Biochemist: A lysine stands out among the greasy strand residues of this site on the pyrimidine/purine nucleoside phosphorylase of Cellvibrio japonicus.

The target sequence is: MFKVNEYFDGAVKSIAFQTETLPATVGVMAKGSYEFGTSQKEYMTVVSGSLTVVLPGSDKAETFTQGQTFIVEANQRFNVTADVESSYLCCYE

The starting minibinder, 64 residues long, is: MSEEEQRERNLEEAKRAFRKWLRENAKYFTPEQLAELQELFDELAEEVAAVSAAGSGSSSASSG

The predicted pose of the binder on its target:
Amino acid sequence: MFKVNEYFDGAVKSIAFQTETLPATVGVMAKGSYEFGTSQKEYMTVVSGSLTVVLPGSDKAETFTQGQTFIVEANQRFNVTADVESSYLCCYE
Amino acid sequence: MSEEEQRERNLEEAKRAFRKWLRENAKYFTPEQLAELQELFDELAEEVAAVSAAGSGSSSASSG
């Protein structure tokens, strides 16, 4: 059975599972802006929609769409705007 | 296109895109796991859509 996580009063929900190599989650975000924190290094891939991200240490926003991946190191905070209802895959290392 | 129609299209696209990912990665899962993941994801997408329709907000959380 897969664990389901809920964040931001249901605006973000995810499912935790194990890939062959890394633990992972797949999630859905309502349109909106969110601040996330990391405890592990994360490889975030946009599955659908559009995420505009201000990465740790950056002063500019970058936009990622389907198939694109960005990396956030462990123990960081970063901001994500789901420009439209979007989905993502996150792998943890 | 109305906001509601755009939201529905985006959620159907999310469901299709994840289904495609599952097909490309199917060898790492049992058939039971694939069905469960697809069903759960579709359900979560619908639930998140309901929140988006109700309004917008900002808050903080750990990634997961």
């Amino acid at each position: 059975m897969f664990k389901v996580n809920e964040y931001f009063d249901g605006a973000v929900k995810s499912i935790a599972f194990q890939t062959e190599t890394l633990p992972a989650t797949v999630g859905v975000m309502a349109k909106g802006s969110y601040e996330f924190g990391t405890s592990q290094k994360e490889y975030m891939t946009v599955v659908s929609g559009s995420l505009t991200v201000v990465l740790p240490g950056s002063d500019k926003a970058e936009t990622f769409t389907q198939g694109q991946t960005f990396i956030v190191e462990a123990n960081q905070r970063f901001n994500v705007t789901a420009d439209v209802e979007s989905s993502y895959l996150c792998c943890y290392e | 296109m109305s906001e509601e129609e755009q939201r529905e299209r985006n959620l159907e696209e999310a469901k299709r895109a994840f289904r495609k990912w599952l097909r490309e990665n199917a060898k790492y899962f049992t058939p039971e796991q694939l069905a469960e993941l697809q069903e759960l994801f579709d359900e979560l997408a619908e639930e998140v859509a309901a929140v988006s329709a109700a309004g917008s907000g900002s808050s903080s959380a750990s990634s997961g």

How do they meet?

Structural biologist: Every structure and binding effect I describe is computed, not measured. That lysine, target K13, forms a salt bridge with binder E47. On the same helix, the binder's second, L40, F41, L44 and V48 cover a patch including target I15, V26 and V28. From the first helix, W21 rests against target F17 and L89, while the serine-rich tail runs past target Y7, F8 and G37. Each round mutates the best design so far, the parent sequence, and only improvements are carried forward.

Biochemist: Does binding get worse or better with S63N?

Structural biologist: Most likely neither. In the binder's tail, S63 only grazes target Y7, G37, E42 and Y92, and the asparagine finds no lasting partner. There seems to be little to lose here, and the parent sequence stays.

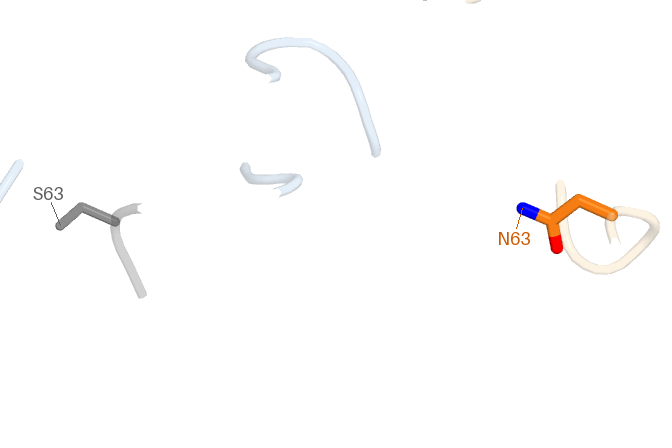
S63N, with the old binder overlaid on the new pose, the old side chain gray and the new orange; target residues, otherwise blue, are too distant to appear. In every panel, a dashed line is a polar contact in that particular model; the text follows the consensus of the predictions, so the two can differ.

Biochemist: Is binding impaired by R7Y together with V48L?

Structural biologist: Yes, severely, in the prediction. On the first helix, Y7 lies against target E85 as R7 did, but without the complementary charge. On the second, L48 keeps valine's contacts with target A11, V28, M29 and A30 but loses K13. Either the lost charge or leucine's extra bulk could be responsible, and neither mutation is kept.

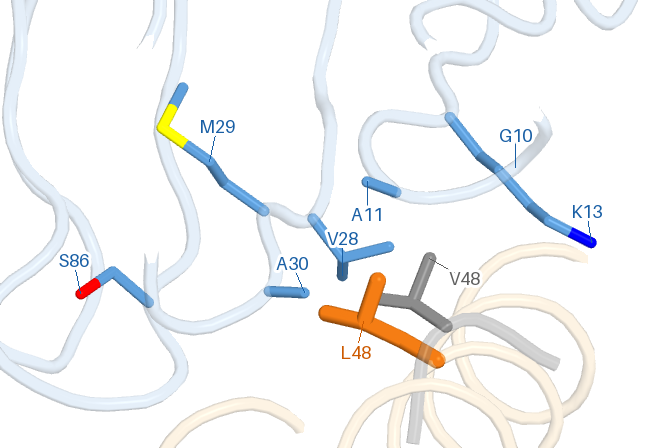
V48L among target A11, K13, V28, M29 and A30.

Biochemist: If the binder carried E47D, would it bind more strongly?

Structural biologist: No, predicted binding stays about the same. The shorter aspartate no longer lies along target K13 but still makes the salt bridge, which suggests that charge matters more than reach. E47 stays.

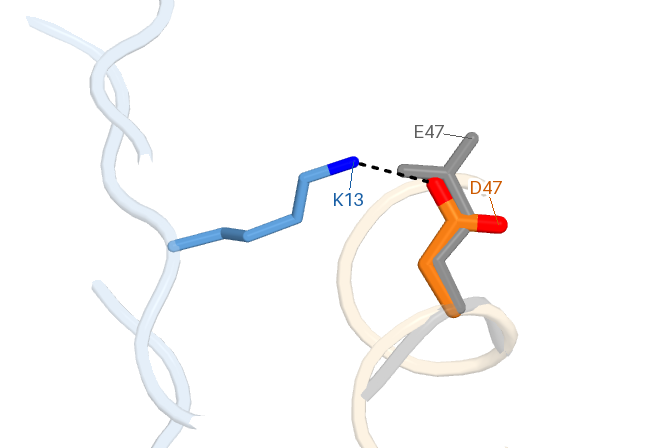
E47D beside target K13.

Biochemist: Does L44I weaken or strengthen the binder's grip?

Structural biologist: It strengthens the modelled grip slightly. Both side chains touch target K13, S14 and I15, but isoleucine trades V4 for V28. Branching closer to the backbone may fit this part of the sheet a little better. I44 enters the parent sequence.

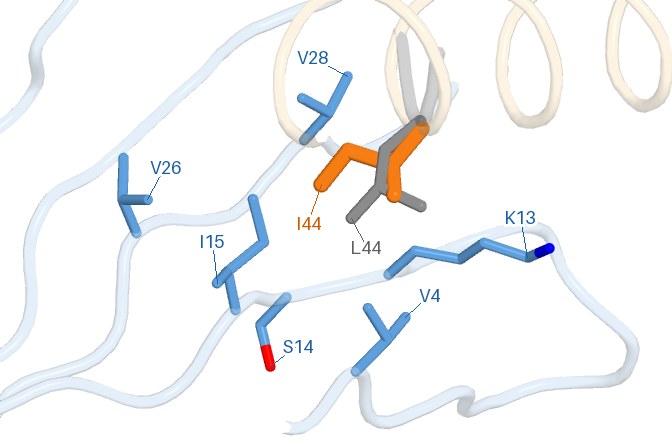
L44I with target V4, K13, S14, I15 and V28.

Biochemist: On that background, is binding worse or better with S63N?

Structural biologist: Neither; it is predicted to be essentially unchanged. Serine and asparagine both lack a stable contact here. Binder E36 gains a hydrogen bond to the backbone of target F2, with no evident benefit, so S63 remains.

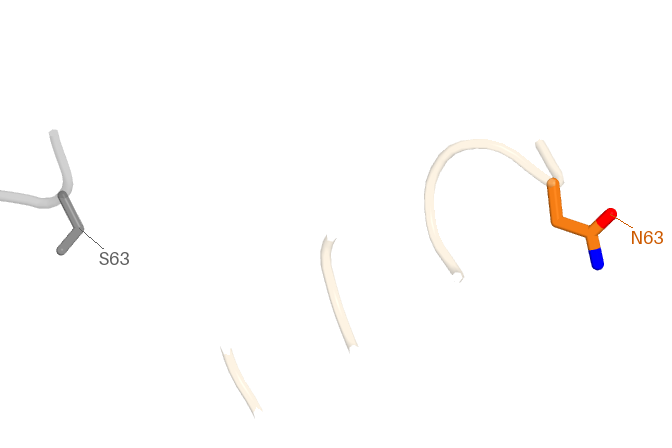
S63N, with the old binder overlaid on the new pose and no target residue near enough to draw.

Biochemist: Does binding get worse or better with G64Q?

Structural biologist: Better, most likely, and Q64 joins the parent sequence. The contacts don't explain it, since neither residue holds on to the target from this C-terminal position. Replacing glycine could restrict the tail's flexibility, but that is conjecture.

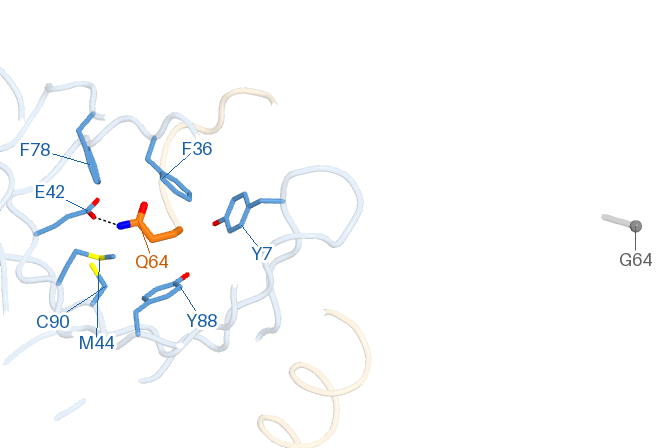
G64Q, with the old binder overlaid on the new pose, near target Y7, F36, E42 and M44.

Biochemist: Is binding impaired by S58P?

Structural biologist: No, it's preserved in the model. Position 58 lies in the loop after the second helix, and neither serine nor proline settles against the target. Proline's backbone constraint appears tolerated but unrewarded, so we keep S58.

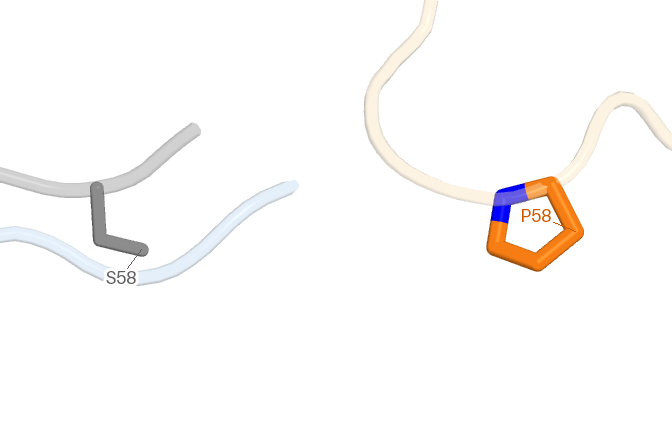
S58P, with the old binder overlaid on the new pose and no target residue within drawing range.

Biochemist: If the binder carried both W21Y and S63N, would binding get stronger?

Structural biologist: Yes, it is predicted to. Y21 retains tryptophan's contacts with target F17 and L89 using a smaller ring. Where S63 had no regular partner, N63 now lies against target F36, makes a backbone-to-backbone hydrogen bond with G37 and hydrogen bonds to E42. Binder Q64 also gains a hydrogen bond from its backbone to target Y7.

A better anchored tail is a tempting explanation. However, S63N alone did nothing in earlier backgrounds, and W21Y has no separate test, so neither can take the credit. Both enter the parent sequence.

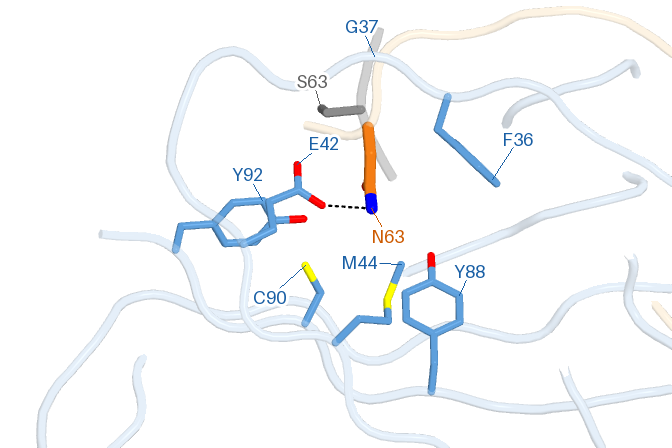
S63N with target F36, G37, E42 and their neighbours.

Biochemist: Does Q33E with Q64H weaken or strengthen the grip?

Structural biologist: Neither, the computed grip is essentially unchanged. On the second helix, E33 touches target F2 just as glutamine did. H64 gives up the packing and hydrogen bond with target Y7, and binder A61 loses its contacts with target F8 and E35. Those tail interactions may be dispensable, or the mutations may offset each other. Neither is adopted.

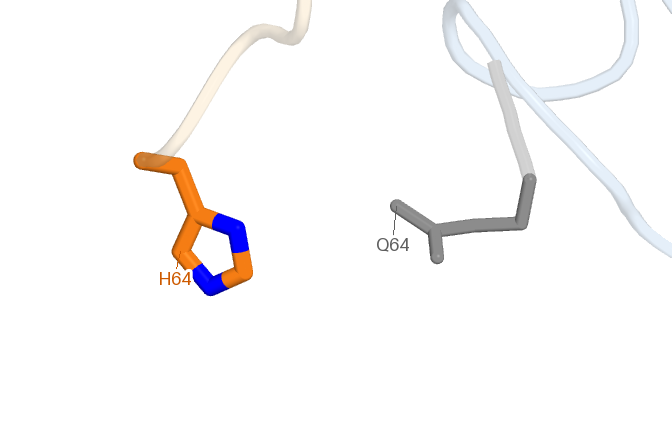
Q64H, with the old binder overlaid on the new pose and no target residue close enough to show.

Biochemist: Is binding worse or better with S59G?

Structural biologist: Neither, by prediction. This loop serine leans on target F8, whereas glycine makes a backbone hydrogen bond with target S33. Binder S58 takes over against F8, while A61 and Q64 lose some contacts. The tail seems to exchange one arrangement for a comparable one, and S59 stays.

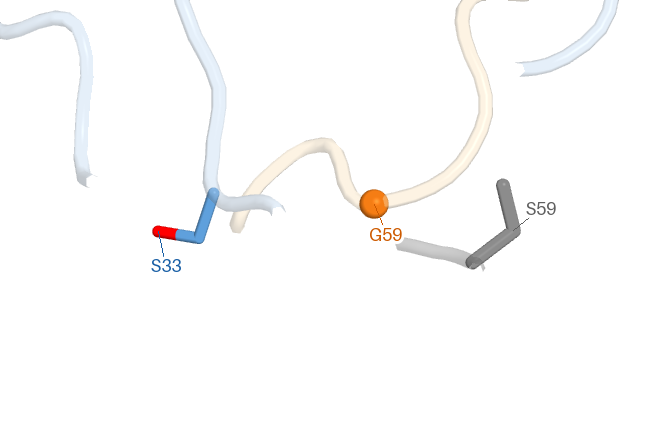
S59G beside target S33, with the old binder overlaid on the new pose.

Biochemist: Does binding get worse or better with Y21V?

Structural biologist: Far worse, most likely. Tyrosine reaches target F17 and L89, while valine touches V47 instead. Binder L37 also loses target F17, and binder L40 loses F2. Since tryptophan and tyrosine both span this space, I infer that it needs a large side chain, probably aromatic, which also supports the neighbouring packing. Y21 is retained.

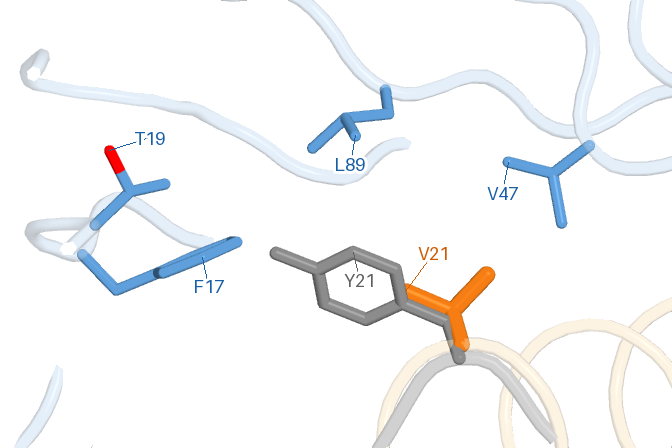
Y21V with target F17, T19, V47 and L89.

Biochemist: Is binding impaired by Q33F?

Structural biologist: Yes, the prediction has it impaired. Phenylalanine keeps glutamine's contact with target F2 and adds F17, but binder Y21 and F29 both lose F17. The new ring appears to compete for a surface that is already well covered, so added hydrophobicity displaces useful packing. Q33 stays.

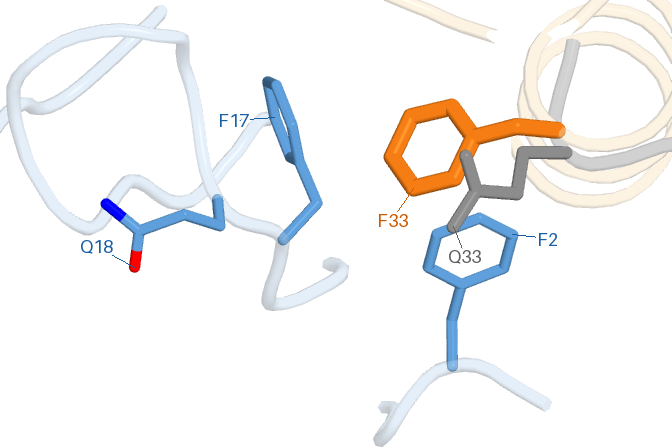
Q33F with target F2, F17 and Q18.

Biochemist: If the binder carried E47Y, would binding get stronger?

Structural biologist: No, it is expected to weaken greatly. Glutamate lies along target K13 and pairs with its charge. With tyrosine, the binder cannot be placed reliably, so I can't describe new contacts. Given that aspartate was tolerated, losing the negative charge is a plausible cause, though ring bulk may contribute. We keep E47.

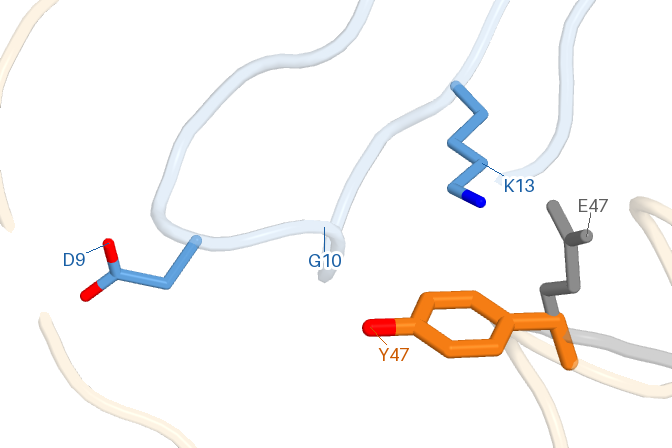
E47Y with target D9, G10 and K13.

Biochemist: Does F18W with N63Y weaken or strengthen the grip?

Structural biologist: Neither, as modelled. On the first helix, W18 keeps phenylalanine's contact with target V26 and adds F17. Y63 rests on target Y7, abandoning asparagine's interactions with F36, G37 and E42. Extra packing might balance the lost hydrogen bonds, or both changes might matter little. The parent sequence is unchanged.

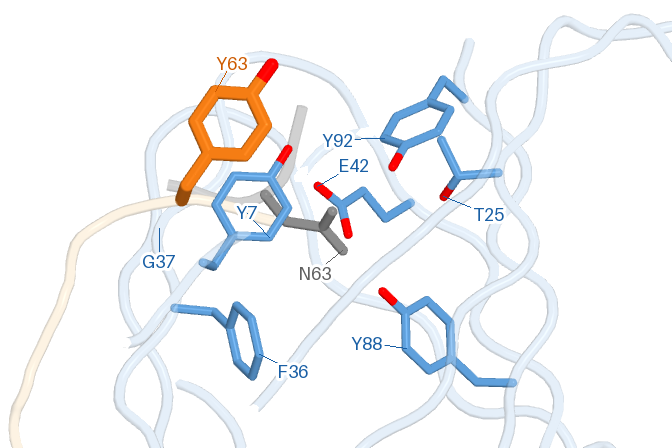
N63Y with target Y7, F36, G37 and E42.

Biochemist: Is binding worse or better with I44L plus S52D?

Structural biologist: Worse, according to the prediction. L44 returns to target V4 and gives up V28, undoing a slight earlier gain. Further along that helix, S52 only brushes target A30, K31 and E85, and aspartate has no persistent contact. Binder N10 also loses its hydrogen bond to target E85. An acid near E85 may be unwelcome, but this round cannot apportion the loss. Both are dropped.

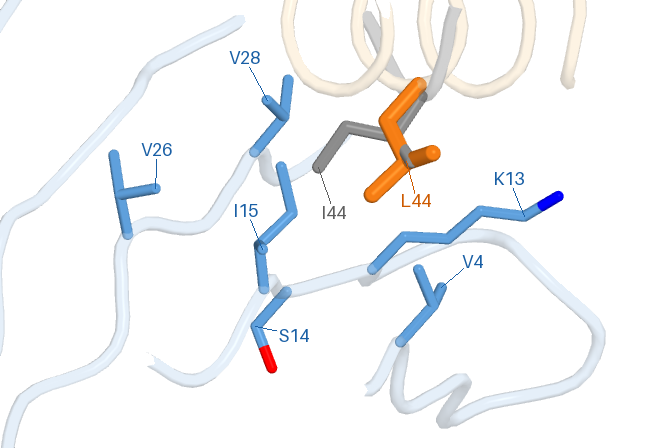
I44L with target V4, K13, S14, I15 and V28.

Biochemist: Does binding get worse or better with A45M and A61Y?

Structural biologist: Worse, most likely. On the second helix, A45 hardly reaches target V28, whereas methionine contacts V28 and E85. Nearby, binder E47 and V48 lose their packing against target K13. In the tail's short strand, Y61 keeps target F8 but loses alanine's contact with Y7 and its backbone hydrogen bonds to E35 and G37. Either larger residue may disturb a close fit, and both alanines stay.

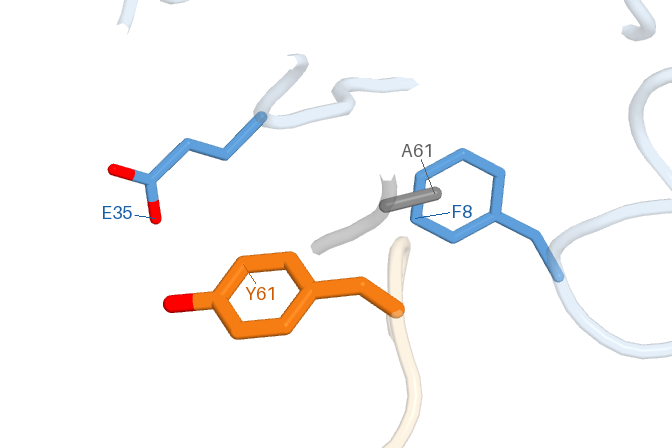
A61Y near target F8 and E35, with the old binder overlaid on the new pose.

Biochemist: Is binding impaired by S60Q?

Structural biologist: No, predicted binding is preserved. In that same strand, glutamine keeps serine's hydrogen bond to target E35 and also lies against it. Neighbouring tail residues gain hydrogen bonds to the target backbone, without a clear advantage, so S60 stays.

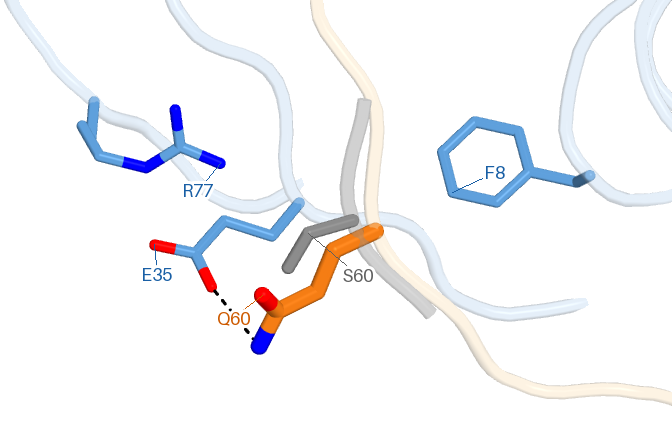
S60Q with target F8, E35 and R77.

Biochemist: Which design comes out best overall?

Structural biologist: The one carrying W21Y, L44I, S63N and G64Q. It is predicted to bind far better than the starting design, with a confidently modelled interface.

Its sequence is: MSEEEQRERNLEEAKRAFRKYLRENAKYFTPEQLAELQELFDEIAEEVAAVSAAGSGSSSASNQ

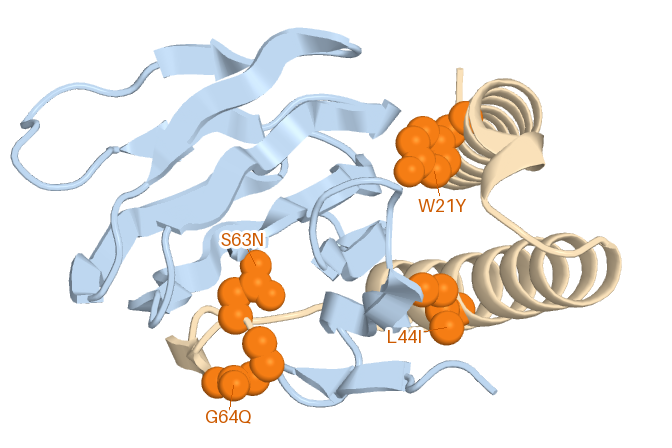
The whole final complex, with the target pale blue, the binder pale orange and the side chains that differ from the start as orange spheres.

Biochemist: So what does this target want from a binder?

Structural biologist: The predictions favor closely fitted hydrophobic side chains across its sheet. Binder position 21 suits a large aromatic against target F17 and L89. Position 44 slightly prefers isoleucine to leucine over target I15 and V28, with binder F18, L37, L40, F41 and V48 supplying the surrounding packing. Position 47 favors an acid facing target K13.

The tail is more forgiving. In the best model, binder A61 pairs with the backbone of target E35 and G37, N63 bonds to G37 and E42, and Q64 meets Y7, although several other arrangements fare about as well.

The predictions argue against shrinking binder position 21 to valine, replacing the acid at 47 with tyrosine, or crowding target F17 with phenylalanine at 33. They also disfavor R7Y with V48L, I44L with S52D, and A45M with A61Y, each judged as a pair. A new contact seems to be worth little when it displaces the packing around target F17 or K13.